Scientist: The target is a FimD/PapC C-terminal domain-containing protein from an unclassified Lysobacter, possibly just one domain of it. The binder is a nanobody, and both chains are numbered sequentially, without antibody numbering.

Target: MRFSIQKIRAAVLILHDAAGQALPVGTRVHGPGGTDAVVGYDGEVYLESLQDHNDLRIDTPAGACRVRFDYPAHAQGIARIGPLSCAAQVSP

Starting nanobody: QVQLVESGGGLVQPGRSLRLSCAASGYTITYQYMAWYRQAPGKQRELVASIWSSGTANYADSVKGRFTISRDNGKNTVYLQMNSLKPEDTAVYYCNVNDSGYWGQGTQVTVSS

The predicted pose of the binder on its target:
């Protein structure tokens, strides 16, 4: 069996709610290309195949939210990005 | 607690300029996608301008060439420079993070002769 290894834009995102608290362990993050990831301790989630501009949906107990962020242009290996605020909807 | 406070609005004559500020507190905007929206009476809220953490900006067609969005991560602040203001720009202007559903009170801009 042949395996192909490609360079992957990978990062650990640090995800917080609007109050500045880390998102709960087990929170589902919808990653690029339909790959899902799960938030671990301290709001951290590992993702691969990130784009220059990223727009990810996150399913929290308070509801769905999104984070939009850039992958660092100079990154080598696994970047750390955040904290990113993922606030649930609050209507005016 | 994250707070976004808009300021800099006012009553101005057509052709004049205003600079809006969005000061964030309780959180850093360094990695955040930020946007300005506006809502005029009887109209839907519309995106005016947005900016990625890299500084790449996008604008509604109605404001291109007149408005400039910018960010200063060191001051935790996003700006909207509004030049050549028209009566059609009259609205409440809102700052927003990550296109969330969170909306503050905004800042009123009124352009009237």
């Amino acid at each position: 069996m042949r395996f192909s290894i490609q360079k992957i834009r990978a990062a650990v995102l640090i995800l917080h709610d609007a109050a500045g608290q880390a998102l709960p362990v087990g929170t589902r993050v919808h990653g690029p290309g339909g790959t899902d990831a799960v938030v671990g301790y301290d709001g951290e989630v590992y993702l691969e195949s990130l784009q220059d501009h990223n727009d990810l949906r996150i399913d929290t107990p308070a509801g769905a939210c999104r984070v939009r962020f850039d992958y660092p242009a100079h990154a080598q290996g696994i970047a750390r990005i955040g904290p990113l605020s993922c606030a649930a909807q609050v209507s005016p | 607690q994250v707070q976004l406070v808009e300021s800099g609005g006012g009553l101005v004559q057509p052709g004049r300029s205003l600079r809006l500020s969005c000061a964030a507190s309780g959180y850093t905007i360094t990695y955040q996608y930020m946007a300005w929206y506006r809502q005029a009476p009887g109209k839907q809220r519309e995106l005016v301008a947005s900016i990625w953490s890299s500084g790449t900006a996008n604008y509604a067609d109605s404001v291109k060439g007149r408005f400039t969005i910018s960010r200063d991560n060191g001051k935790n602040t996003v700006y909207l420079q509004m030049n050549s203001l028209k009566p059609e720009d009259t609205a409440v202007y809102y700052c927003n993070v990550n296109d969330s559903g969170y909306w503050g009170q905004g800042t009123q801009v009124t352009v009237s002769s």

Where is the site?

Colleague: It spans target strands carrying His53, Arg66 to Asp70 and Ile81, and loops around Ala18 and Gly82 to Val90. Every structure and outcome here is a computed prediction, plausible but unmeasured. Each mutant is compared with the parent, meaning the best design so far.

Scientist: True or false: glutamate in place of Ser54, in CDR2, strengthens predicted binding.

Colleague: False; predicted binding is essentially unchanged. Serine hydrogen-bonds to the target's Asp70 through both backbone and side chain. Glutamate keeps the backbone bond and reaches the target's His53, but brings negative charge near Asp70. Gain and cost may cancel, and the parent stays.

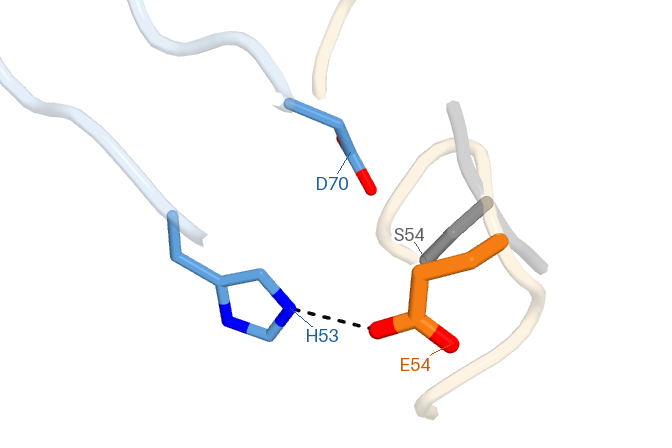
Glutamate in place of Ser54 by His53 and Asp70, with the old side chain gray, the new one orange and target residues blue. In every panel, a dashed line is a polar contact in that particular model; the text follows the consensus of the predictions, so the two can differ.

Scientist: Is phenylalanine in place of Asn98, in CDR3, something I'd regret ordering?

Colleague: Probably; predicted binding gets far worse, with no reliable placement on the target. Asparagine rests against the target's Val67 and hydrogen-bonds to the backbone of Arg68 and Ser85. A phenyl ring cannot make those bonds and may be too bulky.

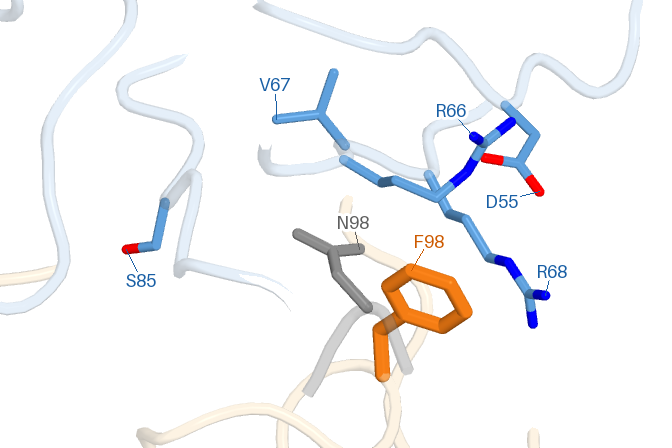
Phenylalanine in place of Asn98, with the target's Val67, Arg68 and Ser85.

Scientist: Could asparagine in place of both Gln32, in CDR1, and Ser53, in CDR2, boost affinity?

Colleague: Yes, a large boost is predicted, and this becomes the parent. Like glutamine, Asn32 lies against the target's Leu84 and bonds to the Pro83 backbone, but it also bonds to the Ser85 backbone. Asn53 gives up serine's bonds to the target's Asp70. The shorter amide at 32 may suit that loop better, though the edits can't be separated.

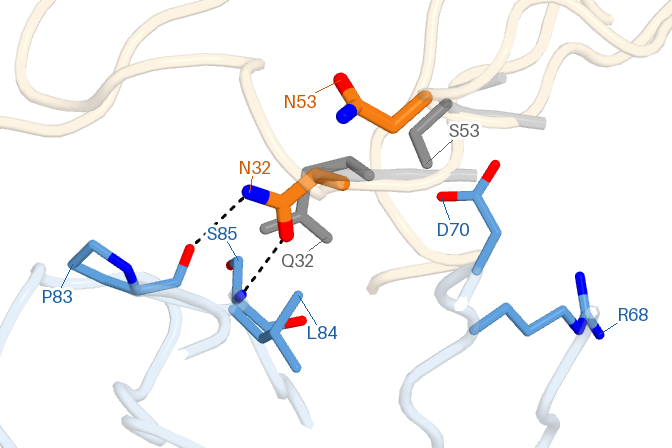
Asparagine in place of Gln32 and Ser53, with the target's Asp70, Pro83, Leu84 and Ser85.

Scientist: Is binding impaired by lysine in place of Asn53 plus glutamine in place of Thr56, both in CDR2?

Colleague: Yes, it's predicted to be impaired. Lysine only grazes the target's Asp70, as asparagine does, forming no salt bridge. Gln56 hydrogen-bonds to the target's His53, which threonine merely brushes. These contacts don't explain the loss.

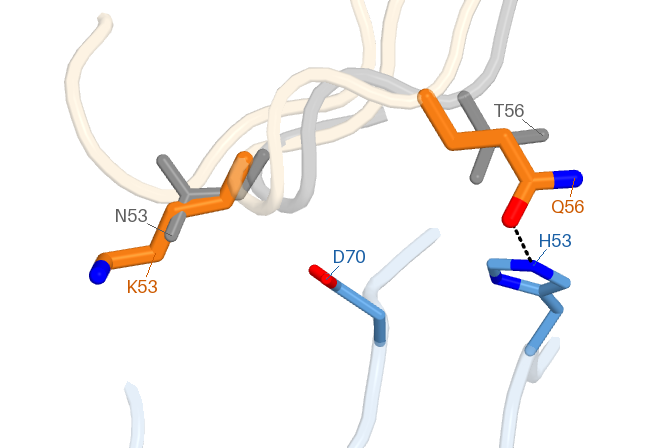
Lysine in place of Asn53 and glutamine in place of Thr56, with the target's His53 and Asp70.

Scientist: Would the nanobody bind better or worse with glutamate in place of Val97, in CDR3?

Colleague: Far worse, in the prediction. Valine sits against the target's Ser85. Glutamate bonds to that residue's backbone, but the binder's Asn32 loses its bonds to Pro83 and Ser85. A charged group here seems to disturb its neighbour's grip.

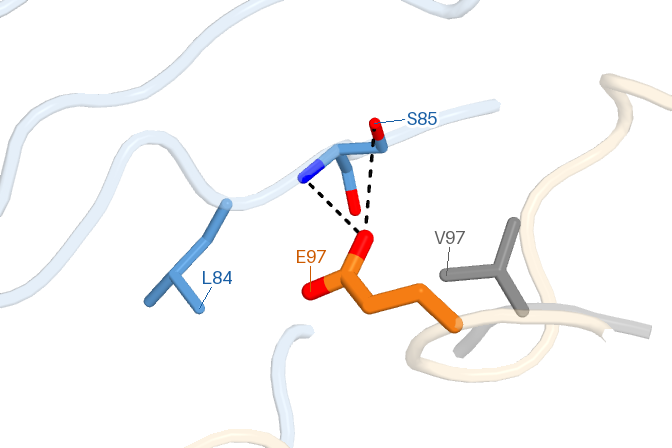
Glutamate in place of Val97, with the target's Leu84 and Ser85.

Scientist: True or false: histidine in place of Tyr27, in CDR1, with glycine in place of Asp99, in CDR3, strengthens predicted binding.

Colleague: True, predicted binding improves, and both edits carry forward. Tyr27 has no steady contact in the parent, whereas histidine nestles against the target's Pro83, Leu84 and Ser85. The binder's Thr28 also meets Pro83, and its Gln1 gains a backbone bond to Ala19. Glycine gives up a salt bridge to the target's Arg68, so that bridge appears dispensable, though neither edit can be credited alone.

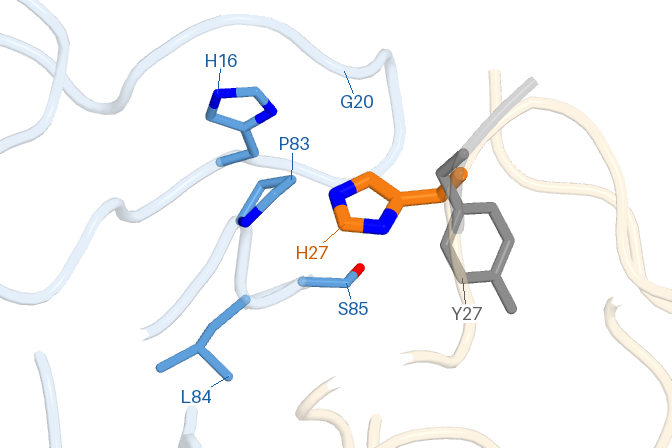
Histidine in place of Tyr27, with the target's His16, Pro83, Leu84 and Ser85.

Scientist: Would I regret ordering glutamine in place of Trp52, in CDR2, with tryptophan in place of Gly99?

Colleague: Probably; predicted binding is far worse, and the complex becomes uncertain. Trp52 covers the target's His53, Arg68, Phe69 and Asp70, a broad patch that glutamine could hardly fill. Tryptophan at 99 adds bulk where glycine only skims the target's Arg68 and Gln89. Either could be responsible.

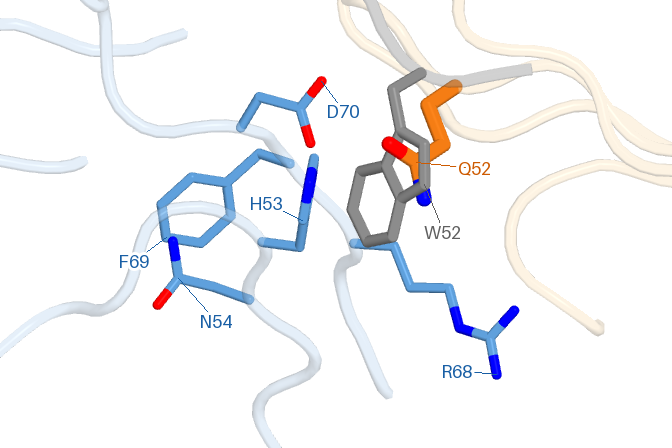
Glutamine in place of Trp52, with the target's His53, Arg68, Phe69 and Asp70.

Scientist: Could asparagine in place of His27 and isoleucine in place of Tyr31, both in CDR1, raise affinity?

Colleague: No, a steep drop is predicted, with no dependable binding position. His27 lines the target's Pro83 to Ser85, and Tyr31 lies over Ile81 and Gly82. Replacing both rings may loosen the hold on this stretch, but the blame can't be divided.

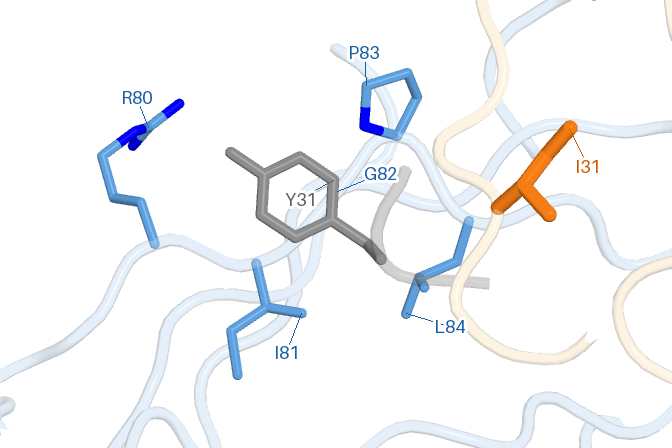
Isoleucine in place of Tyr31, laid onto the parent's pose, with the target's Ile81, Gly82 and Pro83.

Scientist: Is binding impaired by arginine in place of Tyr31 together with leucine in place of Ser54?

Colleague: Yes, severely in the prediction, which finds no convincing arrangement. Arginine puts a flexible, charged chain where tyrosine covers the target's Ile81 and Gly82, and leucine lacks serine's hydroxyl for Asp70. Either change might do the damage.

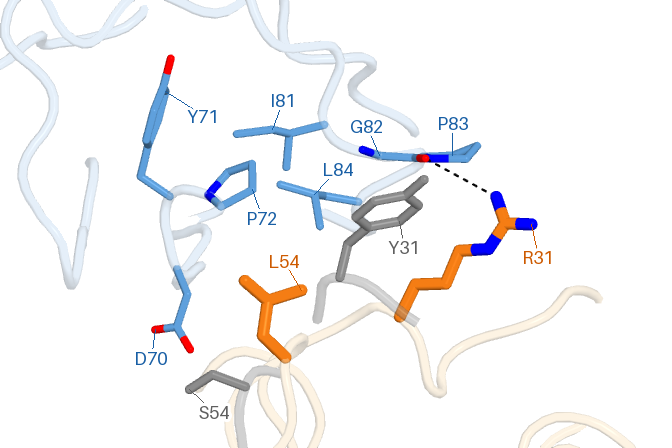
Arginine in place of Tyr31 and leucine in place of Ser54, with the target's Asp70, Ile81 and Gly82.

Scientist: Would binding be better or worse with aspartate in place of Ser54 and serine in place of Asn98?

Colleague: Much worse, as modelled, and the docking is unreliable. Aspartate could repel the target's Asp70, although the longer glutamate is tolerated at 54. Serine may be too short to reproduce Asn98's contacts with the target's Val67 and Ser85 backbone. Neither effect is isolated.

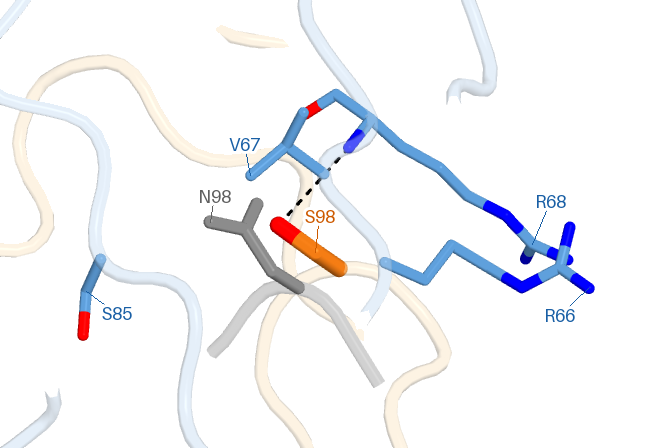
Serine in place of Asn98, with the target's Val67, Arg68 and Ser85.

Scientist: True or false: tryptophan in place of Tyr33, in CDR1, strengthens predicted binding.

Colleague: True, predicted binding improves, making this the parent. Both residues pair backbone to backbone with the target's Arg68 and lie against it. The larger indole may cover arginine better, and such rings interact well with positive charge. The gain comes despite the binder's Gln1 losing its bond to Ala19.

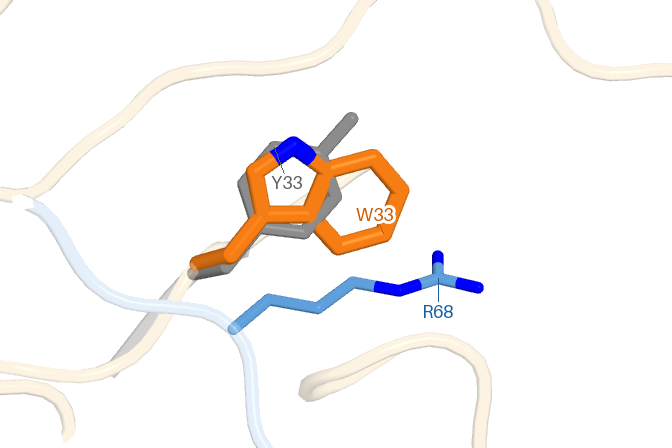
Tryptophan in place of Tyr33, with the target's Arg68.

Scientist: Is arginine in place of Thr56, with aspartate in place of Tyr102 in CDR3, an order I'd regret?

Colleague: Probably; predicted binding falls sharply. Arg56 goes beyond threonine's light touch, bonding to the target's His53 and forming a salt bridge with Asp70, while Asp102 largely loses tyrosine's contact with Ala18. The binder shifts, and its Asn32, Ser54 and Asn98 lose bonds to the target. The new bridge apparently can't make up for that.

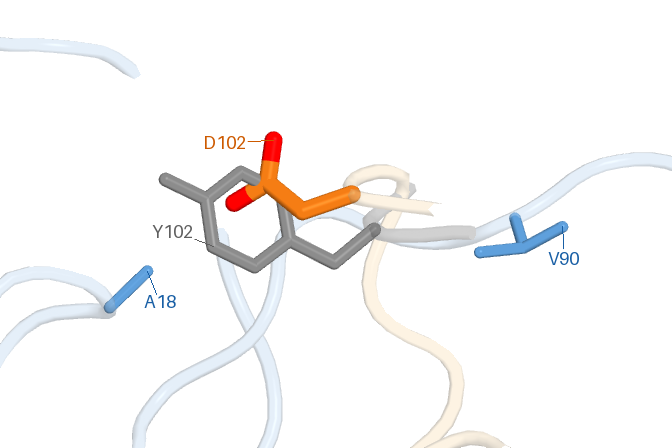
Aspartate in place of Tyr102, with the target's Ala18 and Val90.

Scientist: Could glutamine in place of Tyr31 and asparagine in place of Thr56 boost affinity?

Colleague: No, a large reduction is expected. Gln31 keeps the target's Gly82 but loses Ile81, and Asn56 stays peripheral. The binder's His27 also loses Pro83, Leu84 and a hydrogen bond it makes to His16 in the parent. CDR1 seems to be unseated, though by which edit is unclear.

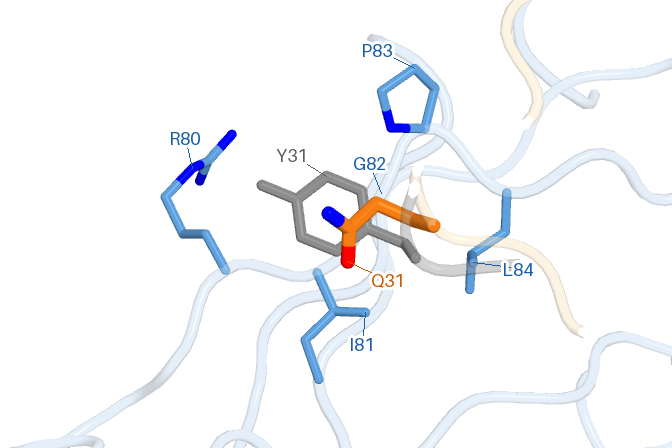
Glutamine in place of Tyr31, with the target's Ile81, Gly82, Pro83 and Leu84.

Scientist: Is binding impaired by alanine in place of Gly101, in CDR3?

Colleague: No, it's predicted to be preserved. Glycine skims the target's Gln89 and Val90, and alanine's methyl settles against Gln89. There seems to be room but little reward, so the parent keeps glycine.

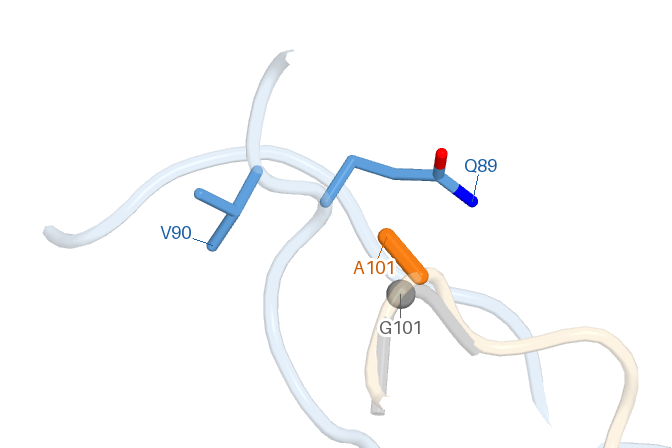
Alanine in place of Gly101, with the target's Gln89 and Val90.

Scientist: Would it bind better or worse with serine in place of Asn32 and glutamate in place of Gly99?

Colleague: Far worse, by the prediction. Glu99 gains salt bridges to the target's Arg66 and Arg68, but Ser32 loses asparagine's bonds to the Pro83 and Ser85 backbone, and the binder's His27 leaves His16. That suggests the loop contacts outweigh charge pairing, though glutamate could itself be harmful.

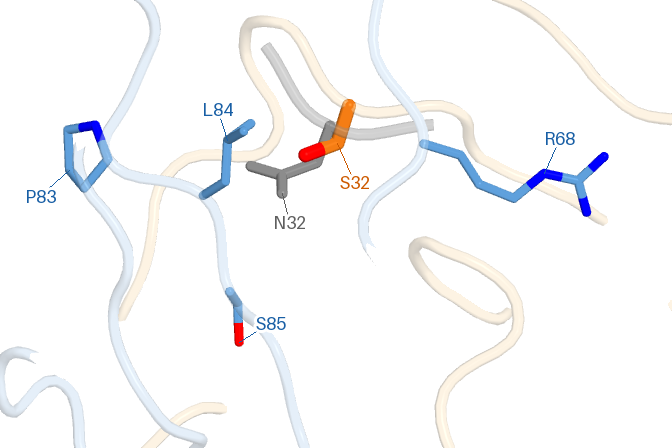
Serine in place of Asn32, with the target's Arg68, Pro83, Leu84 and Ser85.

Scientist: True or false: aspartate in place of Trp33 strengthens predicted binding.

Colleague: False; predicted binding gets far weaker, and no trustworthy complex emerges. Aspartate could in principle pair with the target's Arg68, but it removes the ring lying against that residue. A broad aromatic face seems to matter more here than opposite charge.

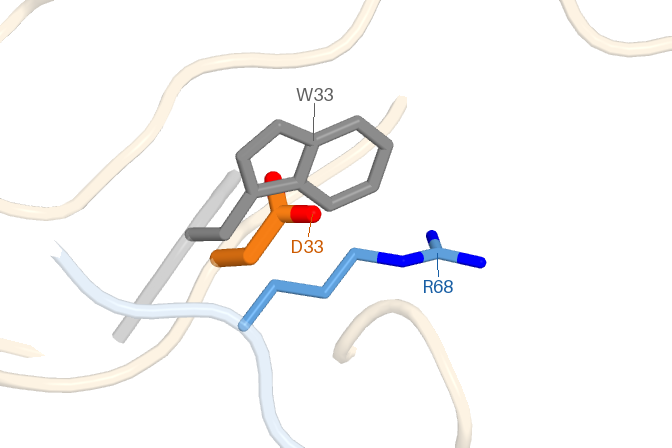
Aspartate in place of Trp33, with the target's Arg68.

Scientist: Would I regret ordering tyrosine in place of Asn32?

Colleague: Probably; predicted binding is much worse, with the binder's position left unresolved. Asparagine's compact amide bonds to the target's Pro83 and Ser85 backbone beside Leu84. Tyrosine probably can't fit that space or reproduce those bonds.

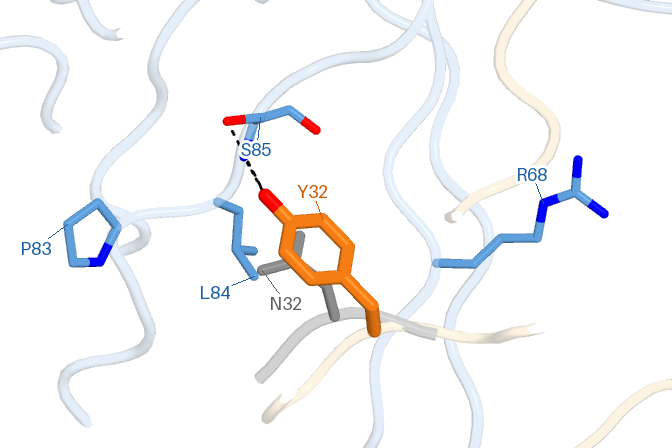
Tyrosine in place of Asn32, with the target's Pro83, Leu84 and Ser85.

Scientist: Could asparagine in place of Tyr31 boost affinity?

Colleague: No, predicted binding stays level, and the parent keeps tyrosine. Asparagine retains contact with the target's Ile81 and Gly82 and adds a hydrogen bond to the Gly82 backbone. So a ring appears unnecessary at 31, and its removal alone can't explain the earlier paired losses.

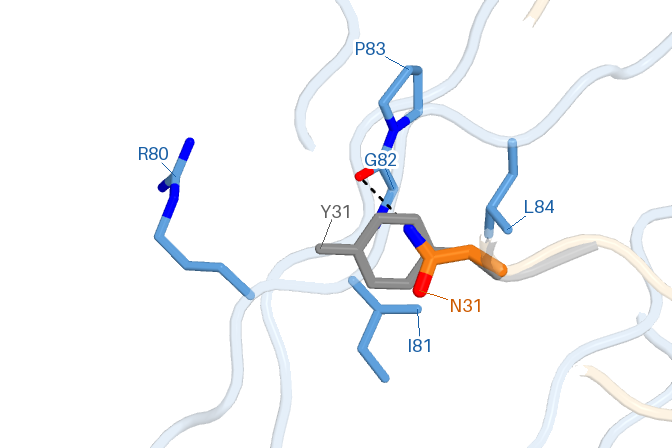
Asparagine in place of Tyr31, with the target's Ile81 and Gly82.

Scientist: Is binding impaired by phenylalanine in place of both Trp52 and Gly101?

Colleague: Yes, heavily in the prediction. Phe52 touches the same target residues as tryptophan, and Phe101 leans on Val90, but the binder's His27 loses His16 and its Ser54 loses the backbone bond to Asp70. A smaller ring at 52 or added bulk at 101 may alter the seating.

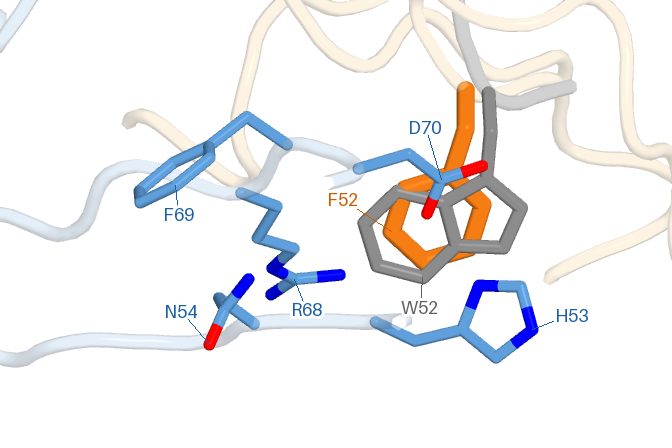
Phenylalanine in place of Trp52, with the target's His53, Arg68, Phe69 and Asp70.

Scientist: Which design comes out best overall?

Colleague: The one carrying His27, Asn32, Trp33, Asn53 and Gly99. It has a confidently modelled interface and is predicted to bind far better than the start.

Its sequence: QVQLVESGGGLVQPGRSLRLSCAASGHTITYNWMAWYRQAPGKQRELVASIWNSGTANYADSVKGRFTISRDNGKNTVYLQMNSLKPEDTAVYYCNVNGSGYWGQGTQVTVSS

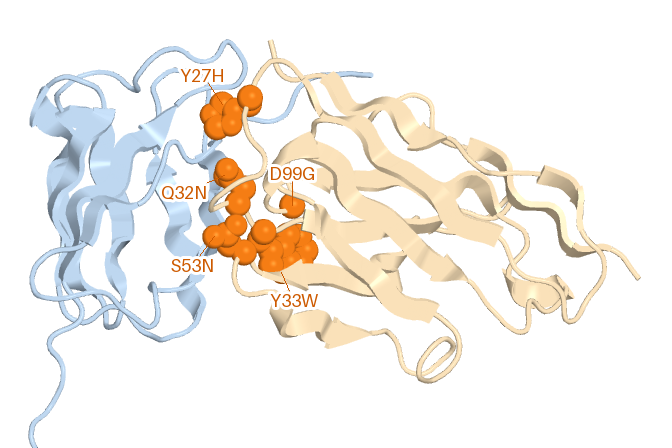
The final complex, with the target pale blue, the binder pale orange and side chains that differ from the start as orange spheres.

Scientist: So what does this target want from a binder?

Colleague: The predictions favor compact amides at binder positions 32 and 98, bonding to the target's backbone at Pro83, Ser85 and Arg68, and a large aromatic at 33 against Arg68. They also favor keeping histidine at 27, between the target's His16 and its Pro83 loop, and tryptophan at 52, over His53 and Arg68 to Asp70, though evidence for these comes from paired edits. The binder's Ser54 holds Asp70, while its Val2 and Tyr102 cover Ala18.

There is some freedom: asparagine at 31, glutamate at 54 and alanine at 101 are each tolerated. The predictions argue against bulky rings at 32 or 98 and acidic side chains at 33 or 97. They also discourage chasing salt bridges, since the mutants that gain them lose hydrogen bonds along the target's Pro83 loop and fare much worse.